# Side-chain requirements of a nanobody against a Holdemania glyoxalase-family protein

A protein surface that mixes helices, strands and loops presents a binder with hydrocarbon, charged groups and exposed backbone side by side. The chemical problem is to complement all of these at once, since any polar group stripped of water needs a new partner. Here that surface belongs to the glyoxalase/fosfomycin resistance/dioxygenase domain-containing protein of Holdemania, and the binder is a nanobody.

Target sequence: MQSMVVFYQCRSLAATDAFYIQQLGLKLWHIQNGCHIYDSGYGYLGFVETDHFELPAYSCISFNCENCAEVDRLYETFKGTEGVRAPQRHPQFAVYSFFIQDPDGYTVEFQKILEEGEQ

Starting nanobody: QVQLVESGGGVVQPGRSLRLSCAASGFPVSAAASGWYRQAPGKQRELVASISVRTDGTYYADSVKGRFTISRDNSKNTMYLQMNSLKPEDTAVYYCAKGSYKKRTLSYDVWGQGTQVTVSS

Co-folded model of the target and the binder:
Amino acid sequence: MQSMVVFYQCRSLAATDAFYIQQLGLKLWHIQNGCHIYDSGYGYLGFVETDHFELPAYSCISFNCENCAEVDRLYETFKGTEGVRAPQRHPQFAVYSFFIQDPDGYTVEFQKILEEGEQ
Amino acid sequence: QVQLVESGGGVVQPGRSLRLSCAASGFPVSAAASGWYRQAPGKQRELVASISVRTDGTYYADSVKGRFTISRDNSKNTMYLQMNSLKPEDTAVYYCAKGSYKKRTLSYDVWGQGTQVTVSS
């Protein structure tokens, strides 16, 4: 095995491209009929367009940030949007992050995994 | 108040270079996807280049790939378009635009006034 792809469904590849390429800056890696695959840095996200879209009960696409300042900077992009709350430290995980939704309602997280001594 | 102001347009000969600037106020340029659009006479406005909220997330239209470079300088709160090897086909009004992601949709909701670029002998 050389790499992996995680596949999701989407309602519109045009809307999905706008979010992952234009807004987030992922690179389009591969195109197939009704399917786009993005390079996320250490793996691939694939989306298949469908007329029969159903949002899964739980999913989380989490992007690792270089530091907490990057998490804060990304939050400035999305603050004031419905359902977007300020970044928080999570009591169960050593993580500083916030969440948004992609065009189809998939949960997207921007996180910094905190090292010991990062407070 | 969010504003974008373009500068650096002008008349140049084919093969020359221009650098367009887009000075932003009211938001950090690092916190928004941004882009350069152009509109030639009688044509629709088209995306030329964009830069995402990531520092290395750039996109270029095929017609400018390899000749144009989009960048930003966070310390000056300014976005740039370096245009090399200019062709008569690049003649247009160039606009910078700020992206906004609201209601699960990316749209470009703040625009500059435009700067004219004319490539002719």

All structures and outcomes are computed predictions, scored at the interface rather than measured. Each round compares a variant with the template, the best design so far. Numbering runs sequentially along each chain and follows no antibody scheme.

## Round 1: R54E

In the binder's CDR2, R54 rests against target L24. Reversing its charge with glutamate reduces predicted binding. No reliable pose emerges, so the cause is uncertain, though a short carboxylate may suit a nonpolar neighbour even less than arginine does.

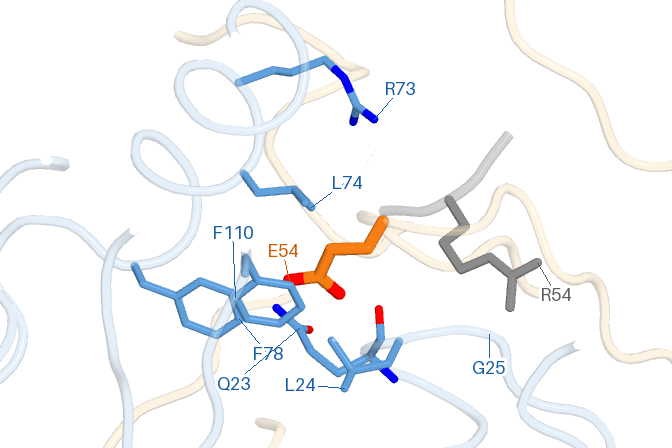
R54E overlaid on the template's pose near target L24, L74 and F110, with the old side chain gray, the new one orange and target residues blue. Dashes in these pictures mark polar contacts in a single prediction; the discussion ignores those that don't recur across predictions.

## Round 2: S52N

Binder S52, also in CDR2 and against target L24, becomes asparagine. The variant is far inferior by the score and cannot be placed with confidence. The larger amide probably lacks room.

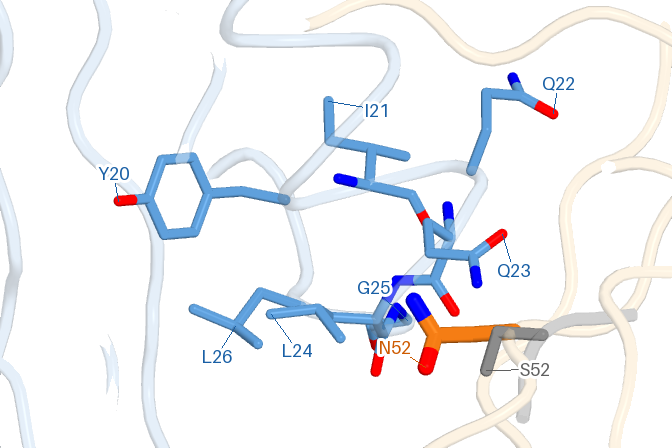
S52N overlaid on the template's pose beside target Q22, Q23, L24 and G25.

## Round 3: S30Q

Glutamine replaces S30 of CDR1, whose backbone hydrogen-bonds to target R73. Predicted binding is unchanged, and the template keeps serine. Q30 only grazes R73, but binder R72 no longer lies near that like charge, so loss and relief may cancel.

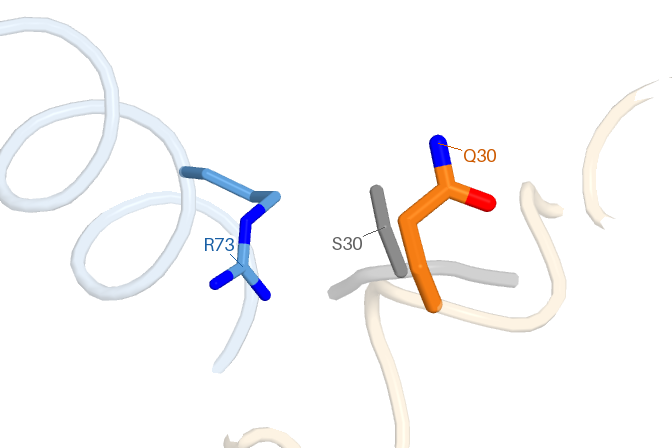
S30Q beside target R73.

## Round 4: S52G

Glycine removes the binder S52 side chain that meets target L24. Predicted binding is improved, and S52G enters the template. G52 skims target Q22 through G25, and binder R54 gains a backbone hydrogen bond with L24, although binder V53 loses its packing against Q23. The missing side chain plausibly lets the two backbones approach.

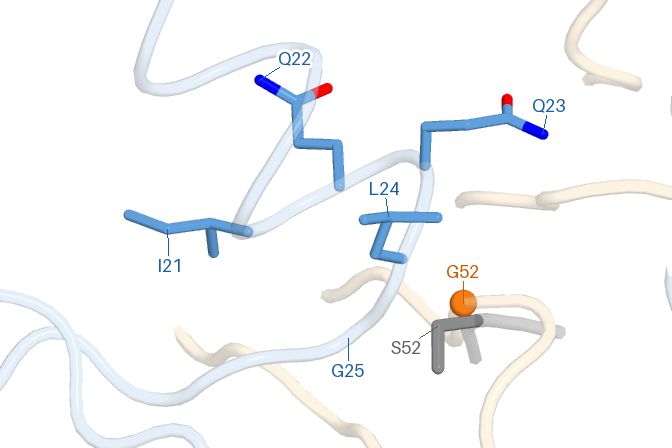
S52G beside target I21 through G25.

## Round 5: Y108N

Y108 of CDR3, which hydrogen-bonds to target Q22, is shortened to asparagine. Predicted binding is greatly reduced, and the pose is uncertain. Asparagine can form hydrogen bonds too, but may not span the distance.

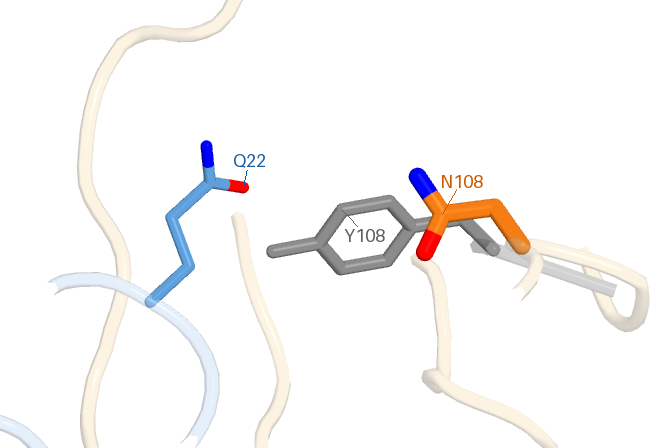
Y108N overlaid on the template's pose beside target Q22.

## Round 6: Y101P

Y101 of CDR3 lies against target F19 and F78, and hydrogen-bonds to target T81 through its own backbone and to the backbone of target Q101. Proline here is far inferior by the score. No dependable complex is predicted, perhaps because proline removes the phenol ring and constrains the loop.

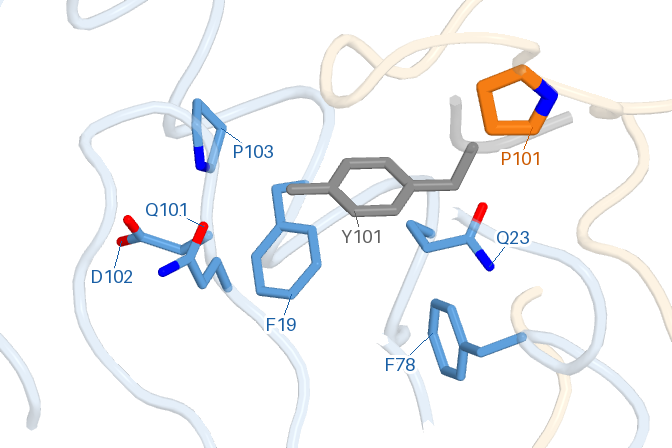
Y101P overlaid on the template's pose near target F19, F78 and Q101.

## Round 7: A33L

A33 of CDR1 sits against target Q23 and is enlarged to leucine. Predicted binding is sharply reduced, leaving no trustworthy pose. A space that fits a methyl group probably cannot take a branched chain.

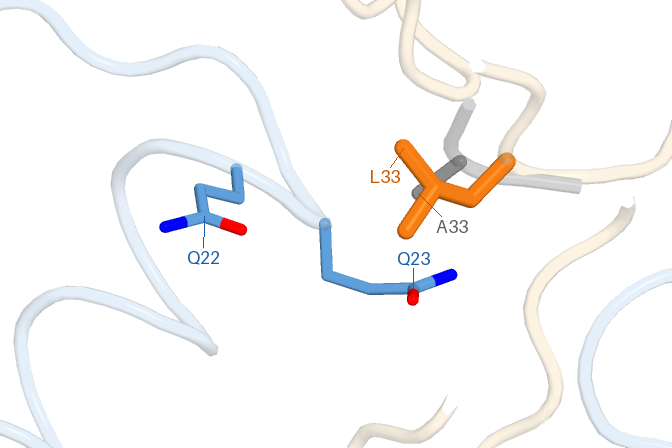
A33L beside target Q22 and Q23.

## Round 8: Y101F

Phenylalanine strips the hydroxyl from binder Y101, which bonds to the backbone of target Q101. The variant is inferior by the score. F101 still meets target F19 and F78 and adds packing against T81 and I100, but the Q101 bond disappears. The added contact apparently does not repay that loss.

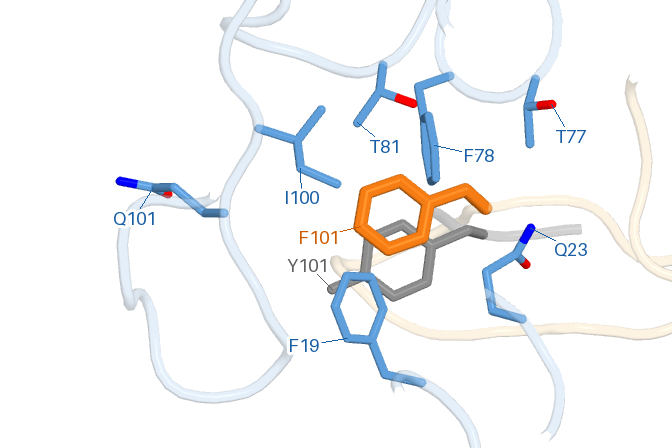
Y101F among target F19, F78, T81, I100 and Q101.

## Round 9: R54L

Binder R54, now bonded backbone to backbone with target L24, becomes leucine. Predicted binding is greatly improved, and the edit is carried forward. L54 keeps the bond and nestles among target L24, F63, L74 and F110, while binder T55 gains its own backbone bond to L24. This hydrophobic cluster likely favors a side chain that can be buried without desolvating a charge.

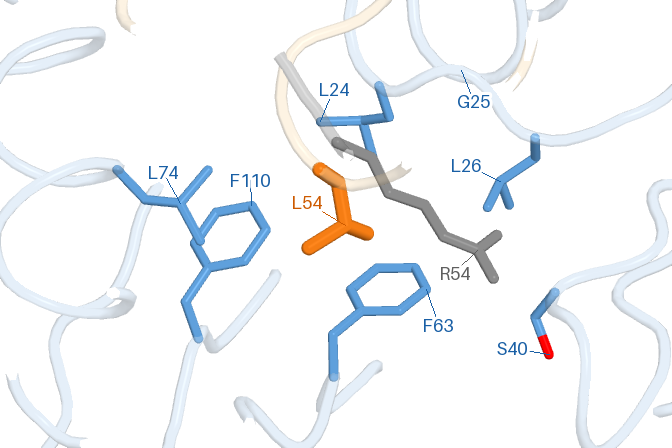
R54L among target L24, F63, L74 and F110.

## Round 10: A31N

Asparagine replaces A31 of CDR1, whose backbone hydrogen-bonds to target T77. The variant is superior by the score and becomes the template. N31 makes the same bond and no new one, so the contacts do not explain the gain.

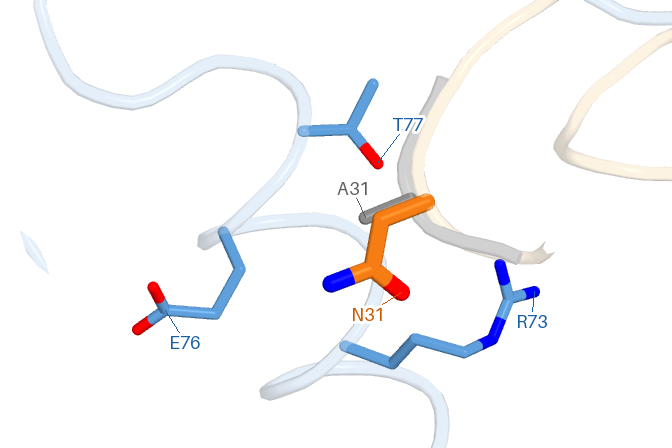
A31N near target R73, E76 and T77.

## Round 11: L54F

Binder L54, which in this template contacts target L24, F63 and F110, becomes phenylalanine. Predicted binding is unchanged, and leucine stays. The ring keeps those partners and reaches L74, suggesting that the cluster accepts extra bulk without rewarding it.

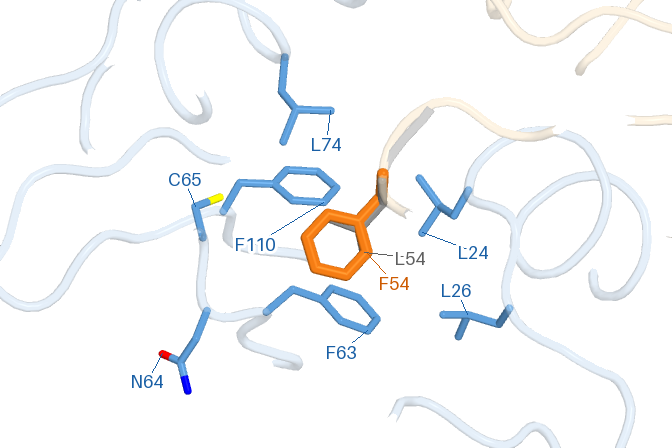
L54F among target L24, F63, L74 and F110.

## Round 12: N31Y

Tyrosine takes the place of binder N31, with its backbone bond to target T77. The two designs are level by the score, so N31 remains. Y31 preserves the bond and leans on target R73 and E76, but contact with such flexible, charged residues may be worth little.

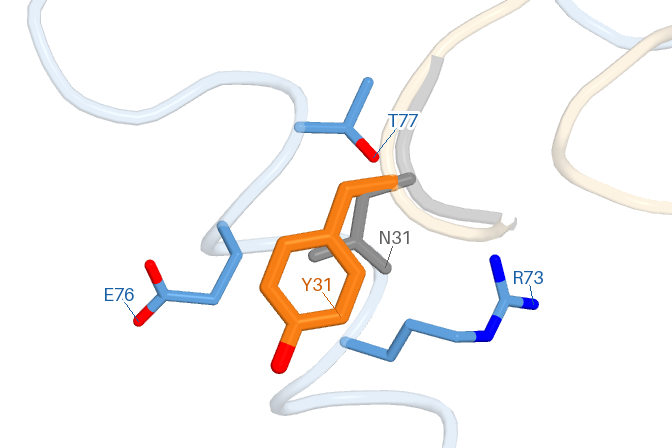
N31Y near target R73, E76 and T77.

## Round 13: L54I

Binder L54, set against target L24, F63 and F110, is exchanged for its isomer isoleucine. Predicted binding is unchanged, as is the template. I54 adds target L26 and L74, and a backbone bond to L24 shifts from binder T55 to V53. Hydrophobicity seems to matter more here than exact shape.

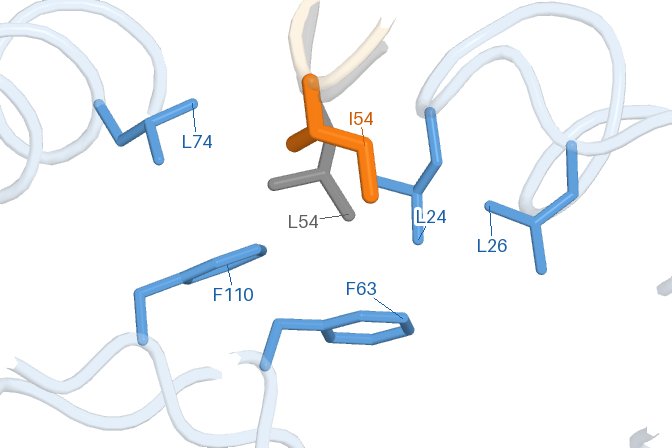
L54I among target L24, L26, F63, L74 and F110.

## Round 14: V53L

V53 of CDR2 touches target L74 and T77, and its backbone bonds to Q23 and R73. Lengthening it to leucine reduces predicted binding. L53 contacts target Q23, T77 and F78 and bonds to the L24 backbone, but gives up L74 and R73, while binder T55 loses its L24 bond. The longer chain probably displaces the loop.

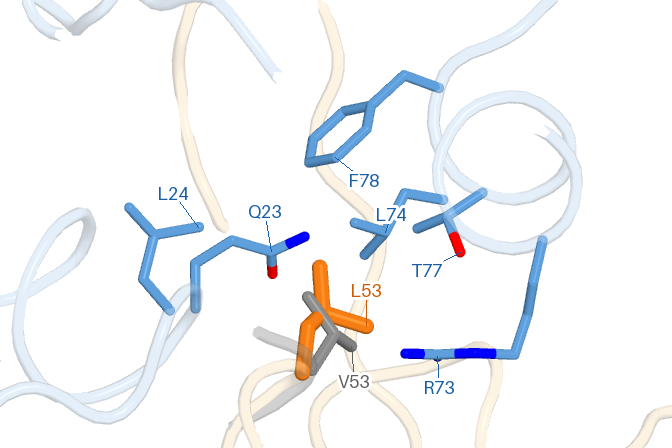
V53L among target Q23, L24, R73, L74, T77 and F78.

## Round 15: Y101Q

Glutamine replaces binder Y101, the partner of target F19, F78, T81 and Q101. The result is far inferior by the score. The contacts do not account for this, since all these partners persist and binder S50 and R104 even gain contacts. A flexible amide may simply be a poor substitute for a ring beside two phenylalanines.

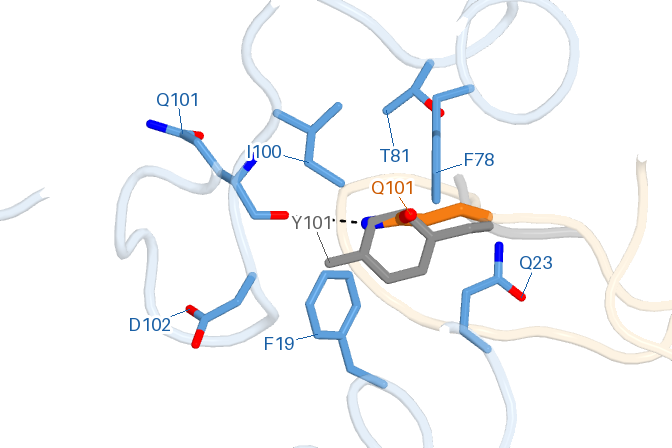
Y101Q among target F19, F78, T81 and Q101.

## Round 16: G52L

Binder G52, in only glancing contact with target Q22 through G25, becomes leucine. Predicted binding is greatly reduced, and no convincing pose is found. As with asparagine, crowding is the likely cause.

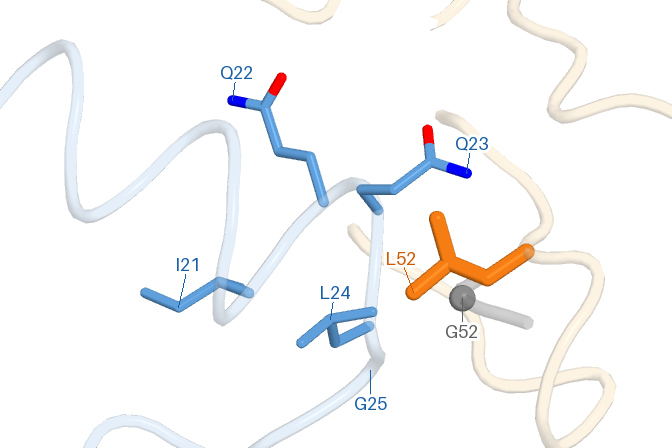
G52L overlaid on the template's pose beside target I21 through G25.

## Round 17: T55L

T55 of CDR2 hydrogen-bonds to the backbones of target L24 and G25. With leucine in its place, predicted binding is unchanged, and threonine is retained. L55 keeps the L24 bond and lies along target G25, L26 and S40, while binder G57 now bonds to G25. These gains may offset the lost threonine bond.

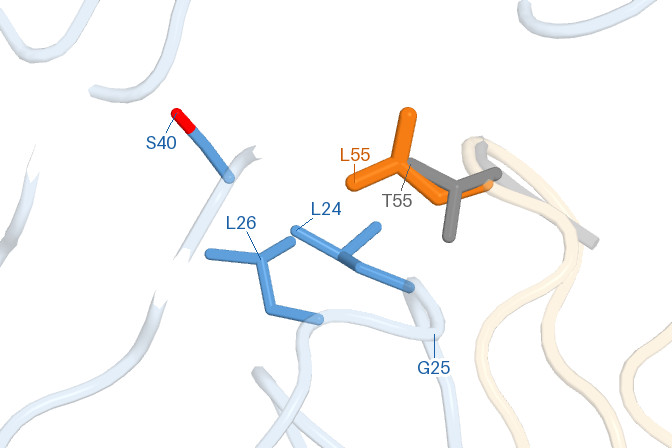
T55L near target L24, G25, L26 and S40.

## Round 18: N31H

Binder N31, bonded through its backbone to target T77, becomes histidine. The variant is equivalent by the score and is not adopted. Like tyrosine, H31 keeps the bond and adds contact with target R73 and E76, again to no evident benefit.

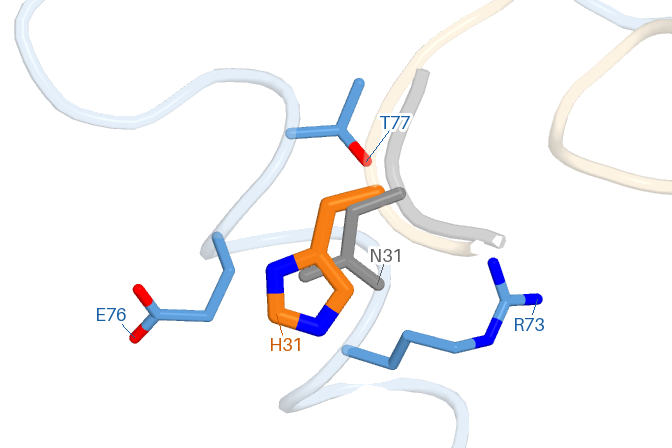
N31H near target R73, E76 and T77.

## Round 19: G52S

Serine replaces binder G52 where it brushes target Q22 through G25. Predicted binding is greatly reduced. S52 presses on target L24, binder L54 loses its L24 backbone bond and its F63 contact, and framework L47 parts from target Q22. Even a small side chain appears to keep L54 from seating fully.

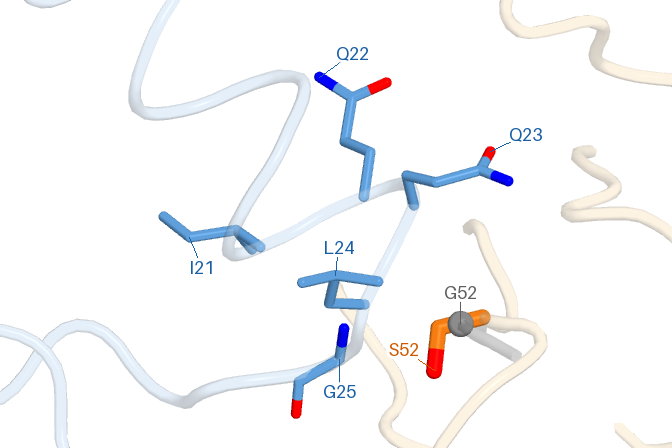
G52S beside target I21 through G25.

## The design carrying A31N/S52G/R54L

The best design overall is A31N/S52G/R54L, which is far superior to the start by the score and has a confidently predicted interface.

Final sequence: QVQLVESGGGVVQPGRSLRLSCAASGFPVSNAASGWYRQAPGKQRELVASIGVLTDGTYYADSVKGRFTISRDNSKNTMYLQMNSLKPEDTAVYYCAKGSYKKRTLSYDVWGQGTQVTVSS

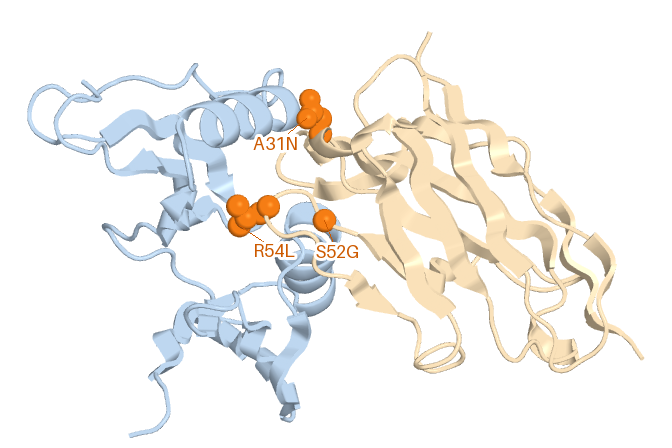
The whole final complex, with the target pale blue, the binder pale orange and the side chains that differ from the start as orange spheres.

## What the target wants from a binder

The predictions favor a CDR2 whose residues 53 to 55 pair with the backbone of target Q23 and L24. They prefer glycine at binder position 52, valine over leucine at 53, and a hydrophobic residue at 54, where leucine, isoleucine and phenylalanine serve about equally against target L24, F63 and F110.

In CDR3 they favor tyrosine at 101, offering a ring to target F19 and F78 and a hydroxyl to the Q101 backbone, and tyrosine over asparagine at 108, facing target Q22. In CDR1, asparagine outranks alanine at 31, with tyrosine and histidine comparable to asparagine. Binder positions 30 and 55 each tolerate the one alternative tried.

For predicted binding, the things to avoid in the binder are a side chain at 52, added bulk at 33 or 53, charge at 54, and the loss of either tyrosine at 101 or 108.